The target is a bacterial protein annotated as a hypervirulence associated TUDOR domain-containing protein, and the sequence here may be just one domain of it.

Target sequence: MADKEFTAGEEVSWKSHGNNVKGKVEKKITSDTEAAGRTVRASTDEPQYLVRSDKTGKDAVHKPGALRRRGK

The site spans several strands and their connecting loops, and mixes charged, polar and hydrophobic side chains. The binder is an antibody Fv whose heavy-chain (HC) and light-chain (LC) domains are each numbered sequentially. Residues without an HC or LC label belong to the target.

Starting design: VH: EVKLVESGGGLVKPGGSLKLSCAASGFTFSKYEMSWIRQTPEKRLEWVATIGSLSGLPYYPDSVKGRFTISKDNARNTLYLQMSSLRSGDTALYYCTRNAGVYHGMDVWGQGTTVTVSS VL: DVLMTQTPLSLPVSLGDQASISCRSSQSLDDPDFGAQLEWYLQKPGQSPKLLIYKVSSRASGVPDRFSGSGSGTDFTLKISRVEAEDLGVYYCFQDSKLPYTFGSGTKLEIK

This is the structural model for those sequences.
């Protein structure tokens, strides 16, 4: 079973337009909400994560499977 | 009417502390990313801090990291900036701003509150 | 850090003139997801800054169409097609493409 639950502040990466973007988890989203300039559909069964790019400071929302934990 | 009103500025000695407040009205405060921007006596504008709309996770330039803390109180519609270890270079007019969306600039500014750091 | 260089520092004009203000960044501001995140603000005498342009070329609400922004990469321009008295003040460019976010030094638009 993949380790796909993240906590706020955790360092992660994701792919965007062929680039590997580094950032941090801001919040787990478990219900429909507004985030990163859009409507986000989520539930406790299908959560999403609000993340922030280290380089740009911009928010993004991704499903757990799109995020990779960055080890130290 | 969308409005931001800063307060809490004043005269403080180097090494001192001060807490700024920004009262927000006329919009759903919890939905917006907020920032502090300062304007030096030389009229340069400098980004000081940003706090995310949902997460409450703050972001700072290295010049203030570890000394300043931005926070939001959604129940009181108030943004804060706790400043410590103040230096003469922190002397400025401090503006509270609302980000219009992550991609849309700072569309609302307060009138600012002045912080003077002097011996 | 991205250094934002504005030219000119002072721009004397007559009312009705065209005006052009340059902002150059020390690194490319292009972002494949969001495009360049470059903004223009006007600070009129005695007032707080006000947003004019975001995302290089998009006018903020209520901003007259005599204001236009353009550019990409490291070179950005704000143009005013016919300067009016209410346009006088200091113009700042601002980048929020790369942390830390940085402003240009300002360009004062004033009557000659």
């Amino acid at each position: 079973m993949a380790d796909k639950e993240f906590t706020a502040g955790e360092e992660v990466s994701w792919k965007s337009h062929g680039n590997n973007v580094k950032g941090k988890v801001e919040k787990k989203i478990t219900s429909d909400t507004e985030a990163a300039g859009r409507t986000v559909r989520a539930s406790t069964d299908e959560p999403q994560y609000l993340v922030r790019s280290d380089k740009t400071g911009k928010d993004a929302v991704h499903k757990p499977g799109a995020l990779r934990r960055r080890g130290k | 009417e969308v409005k931001l009103v800063e307060s809490g500025g004043g005269l403080v000695k180097p090494g001192g502390s001060l807490k700024l407040s920004c009262a927000a009205s006329g919009f759903t405060f919890s939905k917006y990313e907020m920032s502090w921007i300062r304007q030096t006596p030389e009229k340069r504008l400098e980004w000081v801090a940003t706090i995310g709309s949902l997460s409450g996770l703050p972001y700072y330039p290295d010049s203030v990291k570890g000394r300043f803390t931005i926070s939001k109180d959604n129940a009181r519609n108030t943004l804060y900036l706790q400043m410590s270890s103040l230096r003469s270079g922190d002397t400025a007019l401090y503006y509270c701003t609302r980000n219009a969306g992550v991609y849309h600039g700072m569309d609302v500014w307060g009138q600012g509150t002045t912080v003077t750091v002097s011996s | 850090d991205v250094l934002m260089t504005q030219t000119p520092l002072s721009l004397p004009v007559s009312l009705g003139d065209q005006a052009s203000i340059s902002c150059r960044s020390s690194q490319s501001l292009d972002d494949p997801d969001f495009g360049a995140q470059l903004e223009w603000y006007l600070q009129k005498p005695g007032q707080s800054p006000k947003l004019l342009i975001y995302k290089v070329s998009s006018r903020a609400s209520g901003v007259p169409d005599r204001f236009s922004g353009s550019g990409s990469g490291t070179d950005f321009t704000l143009k005013i097609s016919r300067v009016e008295a209410e346009d006088l003040g200091v113009y700042y460019c601002f980048q929020d493409s790369k942390l830390p976010y940085t402003f240009g030094s300002g360009t004062k638009l004033e009557i000659k």

All structures, and all judgments of whether binding rises, falls or holds, are computed rather than measured. Each round is built on and compared with the reference, the best design so far.

## Round 1: HC 104

What does HC H104Y do to the interaction with the target?

Prediction: Nothing notable; the interaction holds. Neither histidine nor tyrosine makes a lasting target contact from this CDR-H3 position. Elsewhere, HC Tyr59 gains a hydrogen bond to the Gly57 backbone, with no evident benefit. The starting design remains the reference.

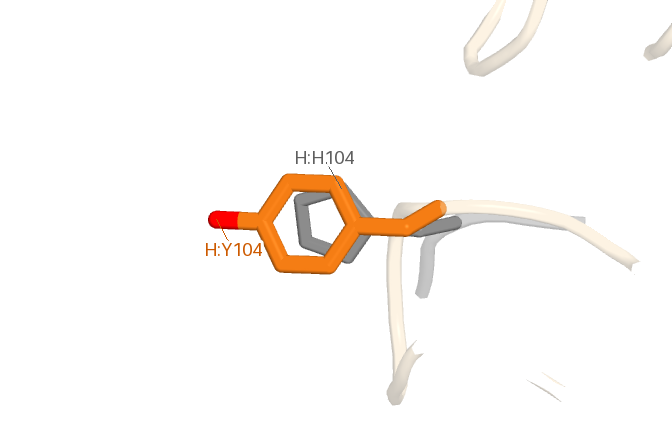
HC H104Y has no target residue near enough to draw; close-ups show old side chains in gray, new ones in orange and target residues in blue. These views use one predicted model apiece and draw its polar contacts as dashes; the text counts only contacts that most of the models share.

## Round 2: LC 34

Is LC F34R good or bad for binding?

Prediction: Bad. LC Phe34, in CDR-L1, lies against the target's Lys58. With arginine the complex cannot be modelled reliably, so the new contacts are unknown. Replacing a ring with a positive charge beside a lysine is a plausible cause. The substitution is dropped.

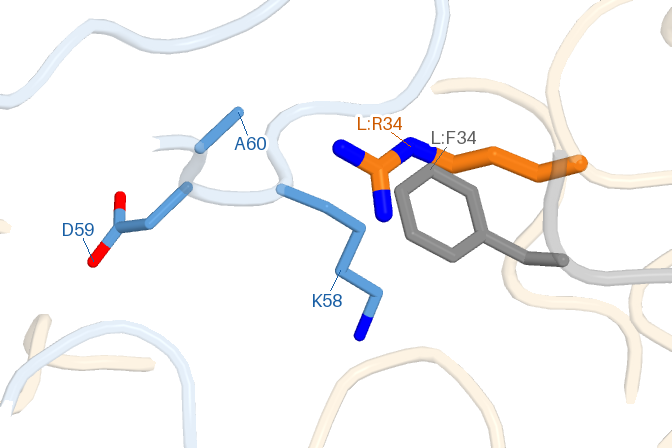
LC F34R with target Lys58, Asp59 and Ala60.

## Round 3: LC 98

What happens to affinity when LC K98W is introduced?

Prediction: Affinity rises sharply. LC Lys98, in CDR-L3, only grazes Lys55 and Thr56, whereas tryptophan rests against Lys55. The indole probably gives that lysine's hydrocarbon stem a broad surface while removing a nearby positive charge.

Other contacts appear too: LC Asp30 makes a backbone hydrogen bond with Lys55, LC Gln37 meets Lys58, and HC Tyr59 bonds to the Gly57 backbone. This design becomes the reference.

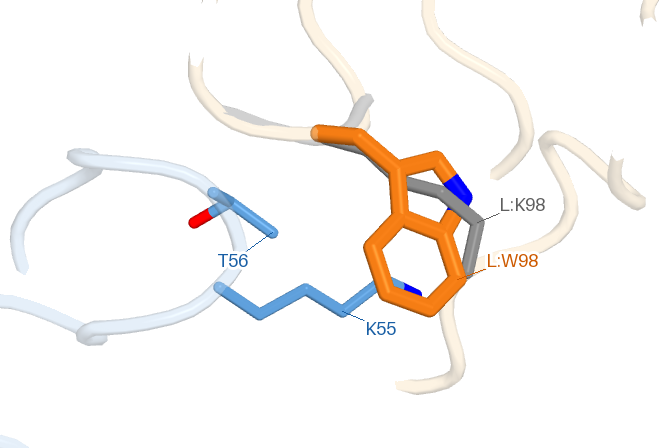
LC K98W with target Lys55 and Thr56.

## Round 4: HC 104

What does HC H104Y do to the interaction now that LC Trp98 is present?

Prediction: It loosens the interaction greatly. HC His104 still has no stable target contact, and the tyrosine variant yields no trustworthy binding pose, so contacts cannot explain the loss. A substitution that looks neutral in one background need not be so in another. The histidine stays.

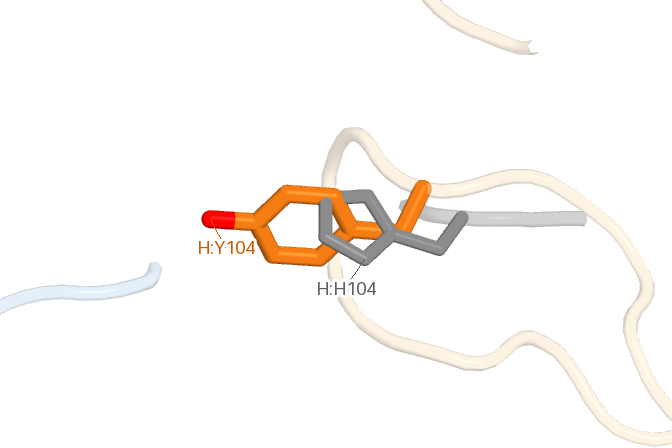
HC H104Y, with no target residue within drawing range.

## Round 5: HC 59 and LC 99

Is HC Y59S with LC L99R good or bad for binding?

Prediction: Very bad. HC Tyr59, in CDR-H2, leans on Arg52 and hydrogen-bonds to the Gly57 backbone, and the small serine keeps neither contact. In CDR-L3, LC Arg99 retains the leucine's backbone bond with Lys55 and its packing against Thr56 and Gly57. It adds a bond to the Asp54 backbone, but brings positive charge close to Arg52.

The lost ring, the repulsion or both could be responsible. Neither substitution is kept.

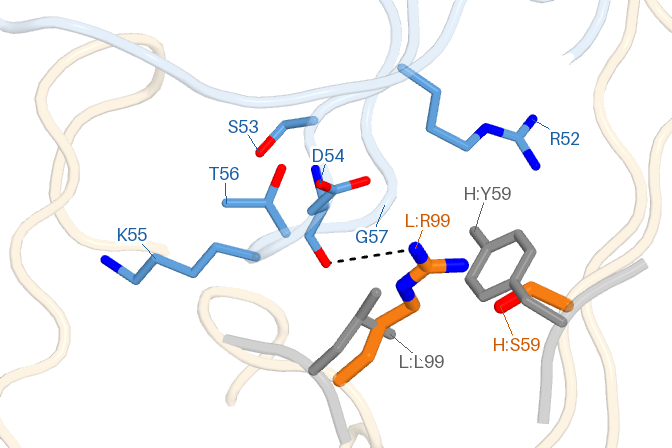
HC Y59S and LC L99R with the target stretch from Arg52 to Gly57.

## Round 6: LC 96

How does affinity respond to LC D96N?

Prediction: Affinity falls. LC Asp96, in CDR-L3, forms a salt bridge with Lys58, while the similarly sized but neutral asparagine has only a backbone hydrogen bond to it. LC Asp30 and LC Asp31 also lose their backbone bond and salt bridge to Lys55, and LC Gln37 leaves Lys58.

New packing of LC Asp33 on His17 and LC Trp98 on Thr56 does not compensate. The negative charge seems to matter, and the aspartate is retained.

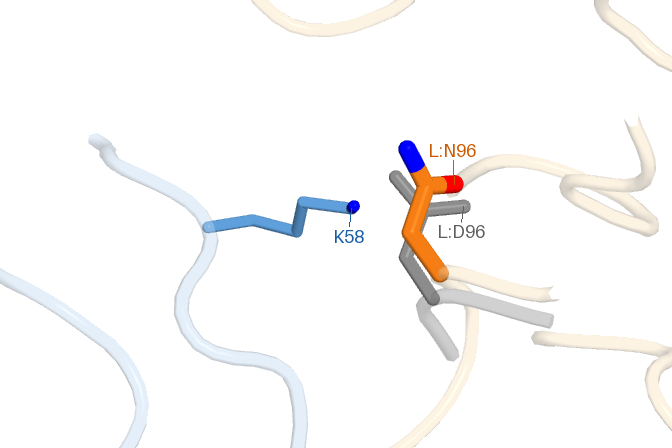
LC D96N with target Lys58.

## Round 7: HC 103

What effect does HC Y103F have on the interaction?

Prediction: It loosens the interaction. HC Tyr103, in CDR-H3, lies along Lys58 and hydrogen-bonds to the backbone of the target's Asp59. Phenylalanine lacks only the hydroxyl yet holds neither contact, suggesting that the bond anchors the ring. LC Gln37 also loses its packing on Lys58. The reference is unchanged.

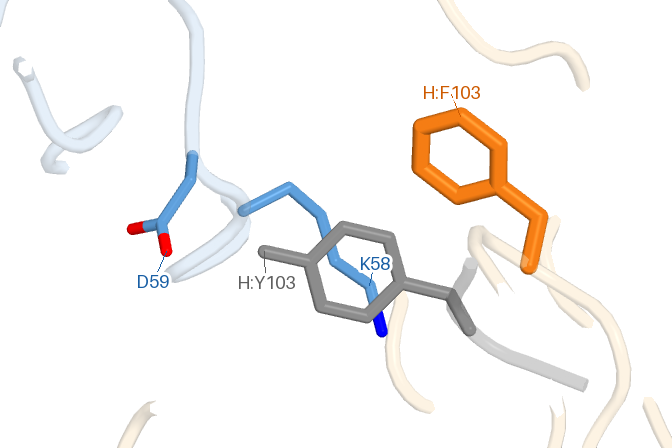
HC Y103F with target Lys58 and Asp59.

## Round 8: LC 33

Is LC D33E good or bad for binding?

Prediction: Good. LC Asp33, in CDR-L1, hydrogen-bonds to Ser16. Glutamate bonds to Trp14 instead and nestles against Trp14, Ser16 and Val21. The charge is the same, so the extra methylene probably helps by reaching further across these strand residues.

Meanwhile, LC Gln37 trades packing on Lys58 for a hydrogen bond, and HC Tyr59 settles against Gly57. The substitution joins the reference.

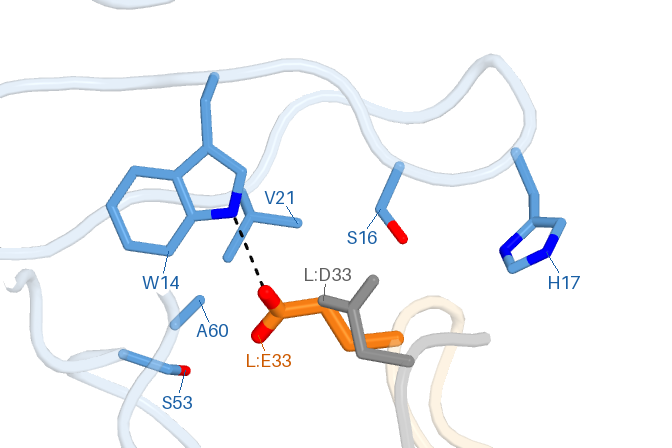
LC D33E with target Trp14, Ser16, His17, Val21, Ser53 and Ala60.

## Round 9: LC 34

What happens to affinity when LC F34R is introduced into this reference?

Prediction: Affinity falls steeply. Where LC Phe34 sits against Lys58, arginine hardly reaches it, and LC Gln37 loses its hydrogen bond to that lysine. A new salt bridge from HC Glu33 to Lys58 is not enough. As in round 2, a flexible cation appears to be a poor replacement for the ring, and it is not kept.

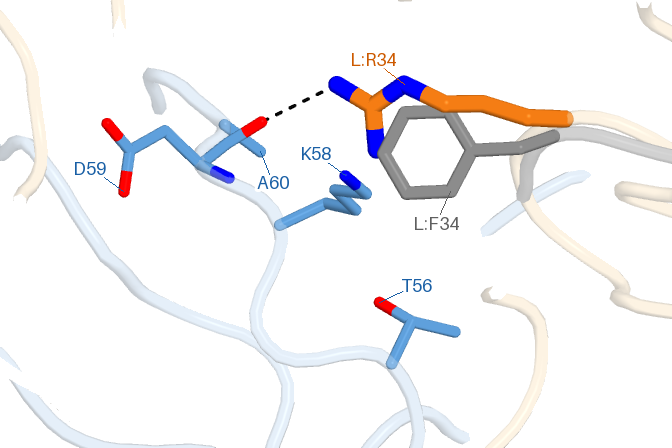
LC F34R with target Thr56, Lys58, Asp59 and Ala60.

## Round 10: HC 55

What does HC S55K do to the interaction?

Prediction: It loosens the interaction greatly. HC Ser55, in CDR-H2, fits against Glu26 and hydrogen-bonds to it. Lysine could in principle pair with that glutamate, but it finds no lasting contact, perhaps because it is too long for the spot. HC Leu57 also comes away from Glu26, and LC Gln37 reverts from bonding to packing on Lys58. The serine stays.

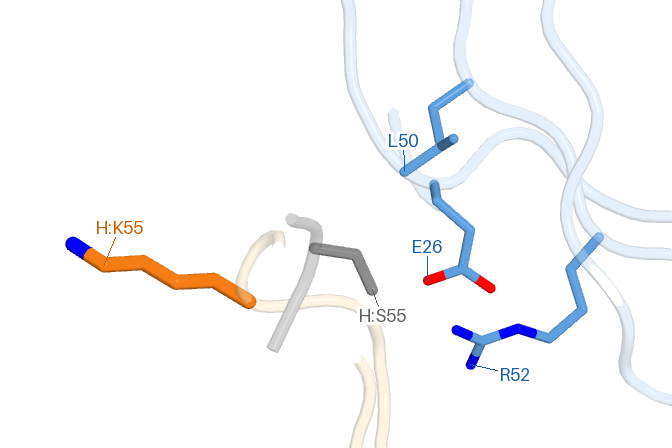
HC S55K with target Glu26, Leu50 and Arg52.

## Round 11: HC 52

Is HC G52Y good or bad for binding?

Prediction: Bad. HC Gly52, in CDR-H2, merely brushes the target's Arg52. Tyrosine packs against it and bonds to the Gly57 backbone, and HC Ser55 gains a bond to Arg52. However, HC Tyr59 loses its own bond to Gly57, and LC Tyr101 loses its packing on Thr56. The new ring may crowd neighbours that are already well placed. The glycine is retained.

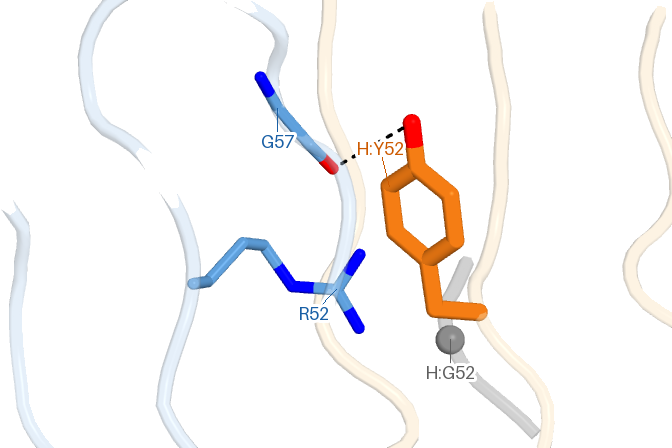
HC G52Y with target Arg52 and Gly57.

## Round 12: LC 34

How does affinity respond to LC F34Y?

Prediction: Affinity falls. Tyrosine gives up the phenylalanine's packing on Lys58 and only skims the target's Asp59 and Ala60. The added hydroxyl may push the ring out of place, so being aromatic seems insufficient here. Both replacements tried at this position weaken the Lys58 contact where a pose is available, and LC Phe34 stays.

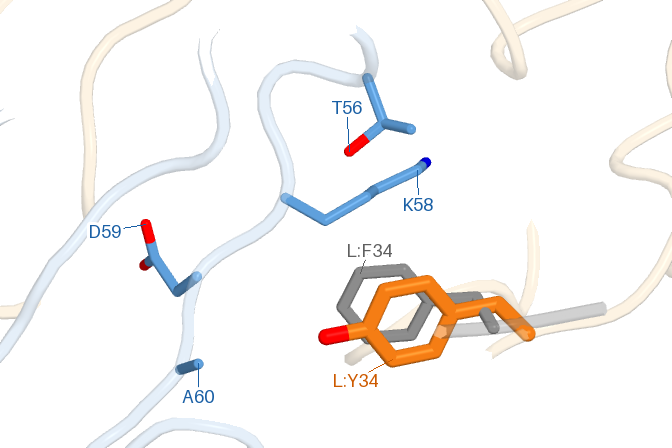
LC F34Y with target Thr56, Lys58, Asp59 and Ala60.

## Round 13: HC 59 and LC 32

What does HC Y59F with LC P32V do to the interaction?

Prediction: It tightens the interaction. HC Phe59 keeps the tyrosine's packing on Arg52 and Gly57 but loses the hydrogen bond to Gly57. In CDR-L1, LC Val32 keeps the proline's backbone bond to His17 and contact with Asn19, but not its backbone bond to Ser16. LC Gln37 adds packing on Lys58.

These contacts do not clearly explain the gain, and neither substitution can be credited alone. Both enter the reference.

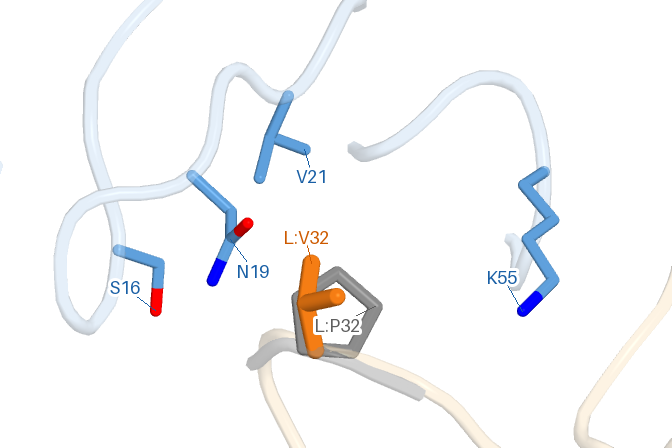
HC Y59F and LC P32V with target Ser16, Asn19, Val21 and Lys55.

## Round 14: LC 32

Is LC V32L good or bad for binding?

Prediction: Bad. Leucine preserves both the backbone bond to His17 and the contact with Asn19, but neighbouring LC Glu33 no longer packs against Trp14. The longer side chain may nudge the loop enough to disturb that fit. The valine is kept.

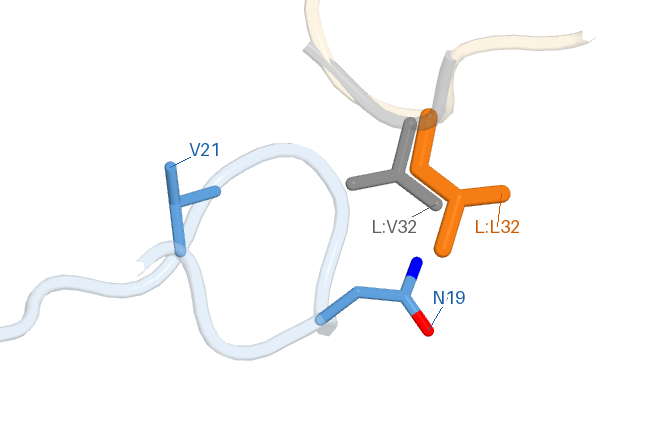
LC V32L with target Asn19 and Val21.

## Round 15: LC 99

What happens to affinity when LC L99F is introduced?

Prediction: Affinity falls sharply. The backbone-to-backbone bond with Lys55 survives, but phenylalanine loses the leucine's packing against Thr56 and Gly57. A rigid, flat ring probably follows this target loop less well than a branched aliphatic chain does. The leucine stays.

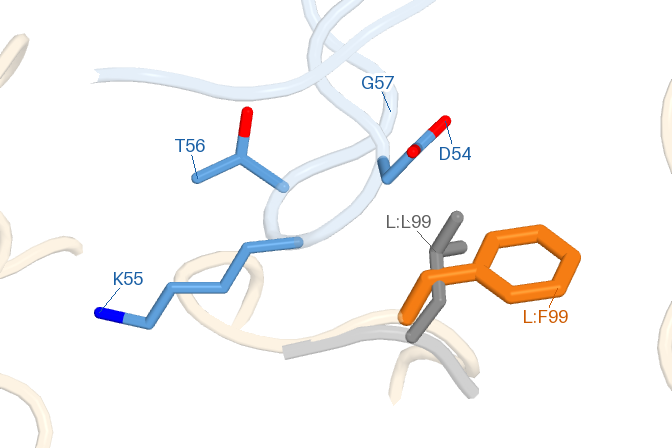
LC L99F with target Asp54, Lys55, Thr56 and Gly57.

## Round 16: LC 98

What does LC W98K do to the interaction?

Prediction: It loosens the interaction greatly. Like the tryptophan, the restored lysine contacts Lys55, but LC Asp30 loses its backbone bond to that residue and LC Glu33 no longer packs on Trp14 or Val21. LC Asp96 gains a backbone bond to Lys58, to little avail. Together with round 3, this suggests that tryptophan also helps seat CDR-L1 on the target. LC Trp98 is retained.

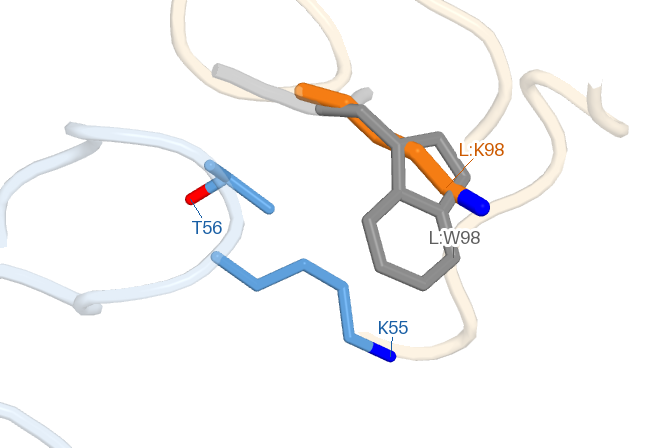
LC W98K with target Lys55 and Thr56.

## What the target wants

The best design is the reference from round 13, carrying HC Y59F and LC P32V/D33E/K98W. It is predicted to bind far better than the starting design, and its interface is modelled with confidence.

Final design: VH: EVKLVESGGGLVKPGGSLKLSCAASGFTFSKYEMSWIRQTPEKRLEWVATIGSLSGLPFYPDSVKGRFTISKDNARNTLYLQMSSLRSGDTALYYCTRNAGVYHGMDVWGQGTTVTVSS VL: DVLMTQTPLSLPVSLGDQASISCRSSQSLDDVEFGAQLEWYLQKPGQSPKLLIYKVSSRASGVPDRFSGSGSGTDFTLKISRVEAEDLGVYYCFQDSWLPYTFGSGTKLEIK

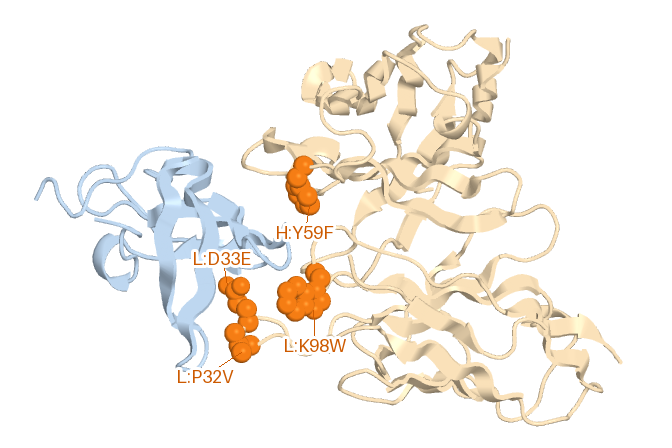
The whole final complex, with the target in pale blue, the binder in pale orange and side chains that differ from the start as orange spheres.

The predictions favor a binder that surrounds the target's Lys55 and Lys58 with rings and negative charges. Lys55 takes tryptophan at LC 98, a salt bridge from LC Asp31 and backbone bonds from LC Asp30 and LC Leu99. Lys58 takes aspartate at LC 96, phenylalanine at LC 34 and tyrosine at HC 103, supported by LC Gln37. Between the lysines, leucine at LC 99 covers Thr56 and Gly57, while LC Tyr101 holds Thr56.

On one flank, the predictions favor glutamate at LC 33 to reach Trp14 and Val21, with valine rather than leucine at LC 32. On the other, they favor serine at HC 55 for Glu26 and glycine at HC 52. A ring at HC 59 against Arg52 also appears useful, although that position is never changed alone.

They disfavor positive side chains at LC 34, LC 98 and HC 55, loss of the charge at LC 96, bulky rings at HC 52 and LC 99, and tyrosine at HC 104 in the tryptophan-bearing design. Even a hydroxyl depends on its setting: the models prefer it present at HC 103 and absent at LC 34.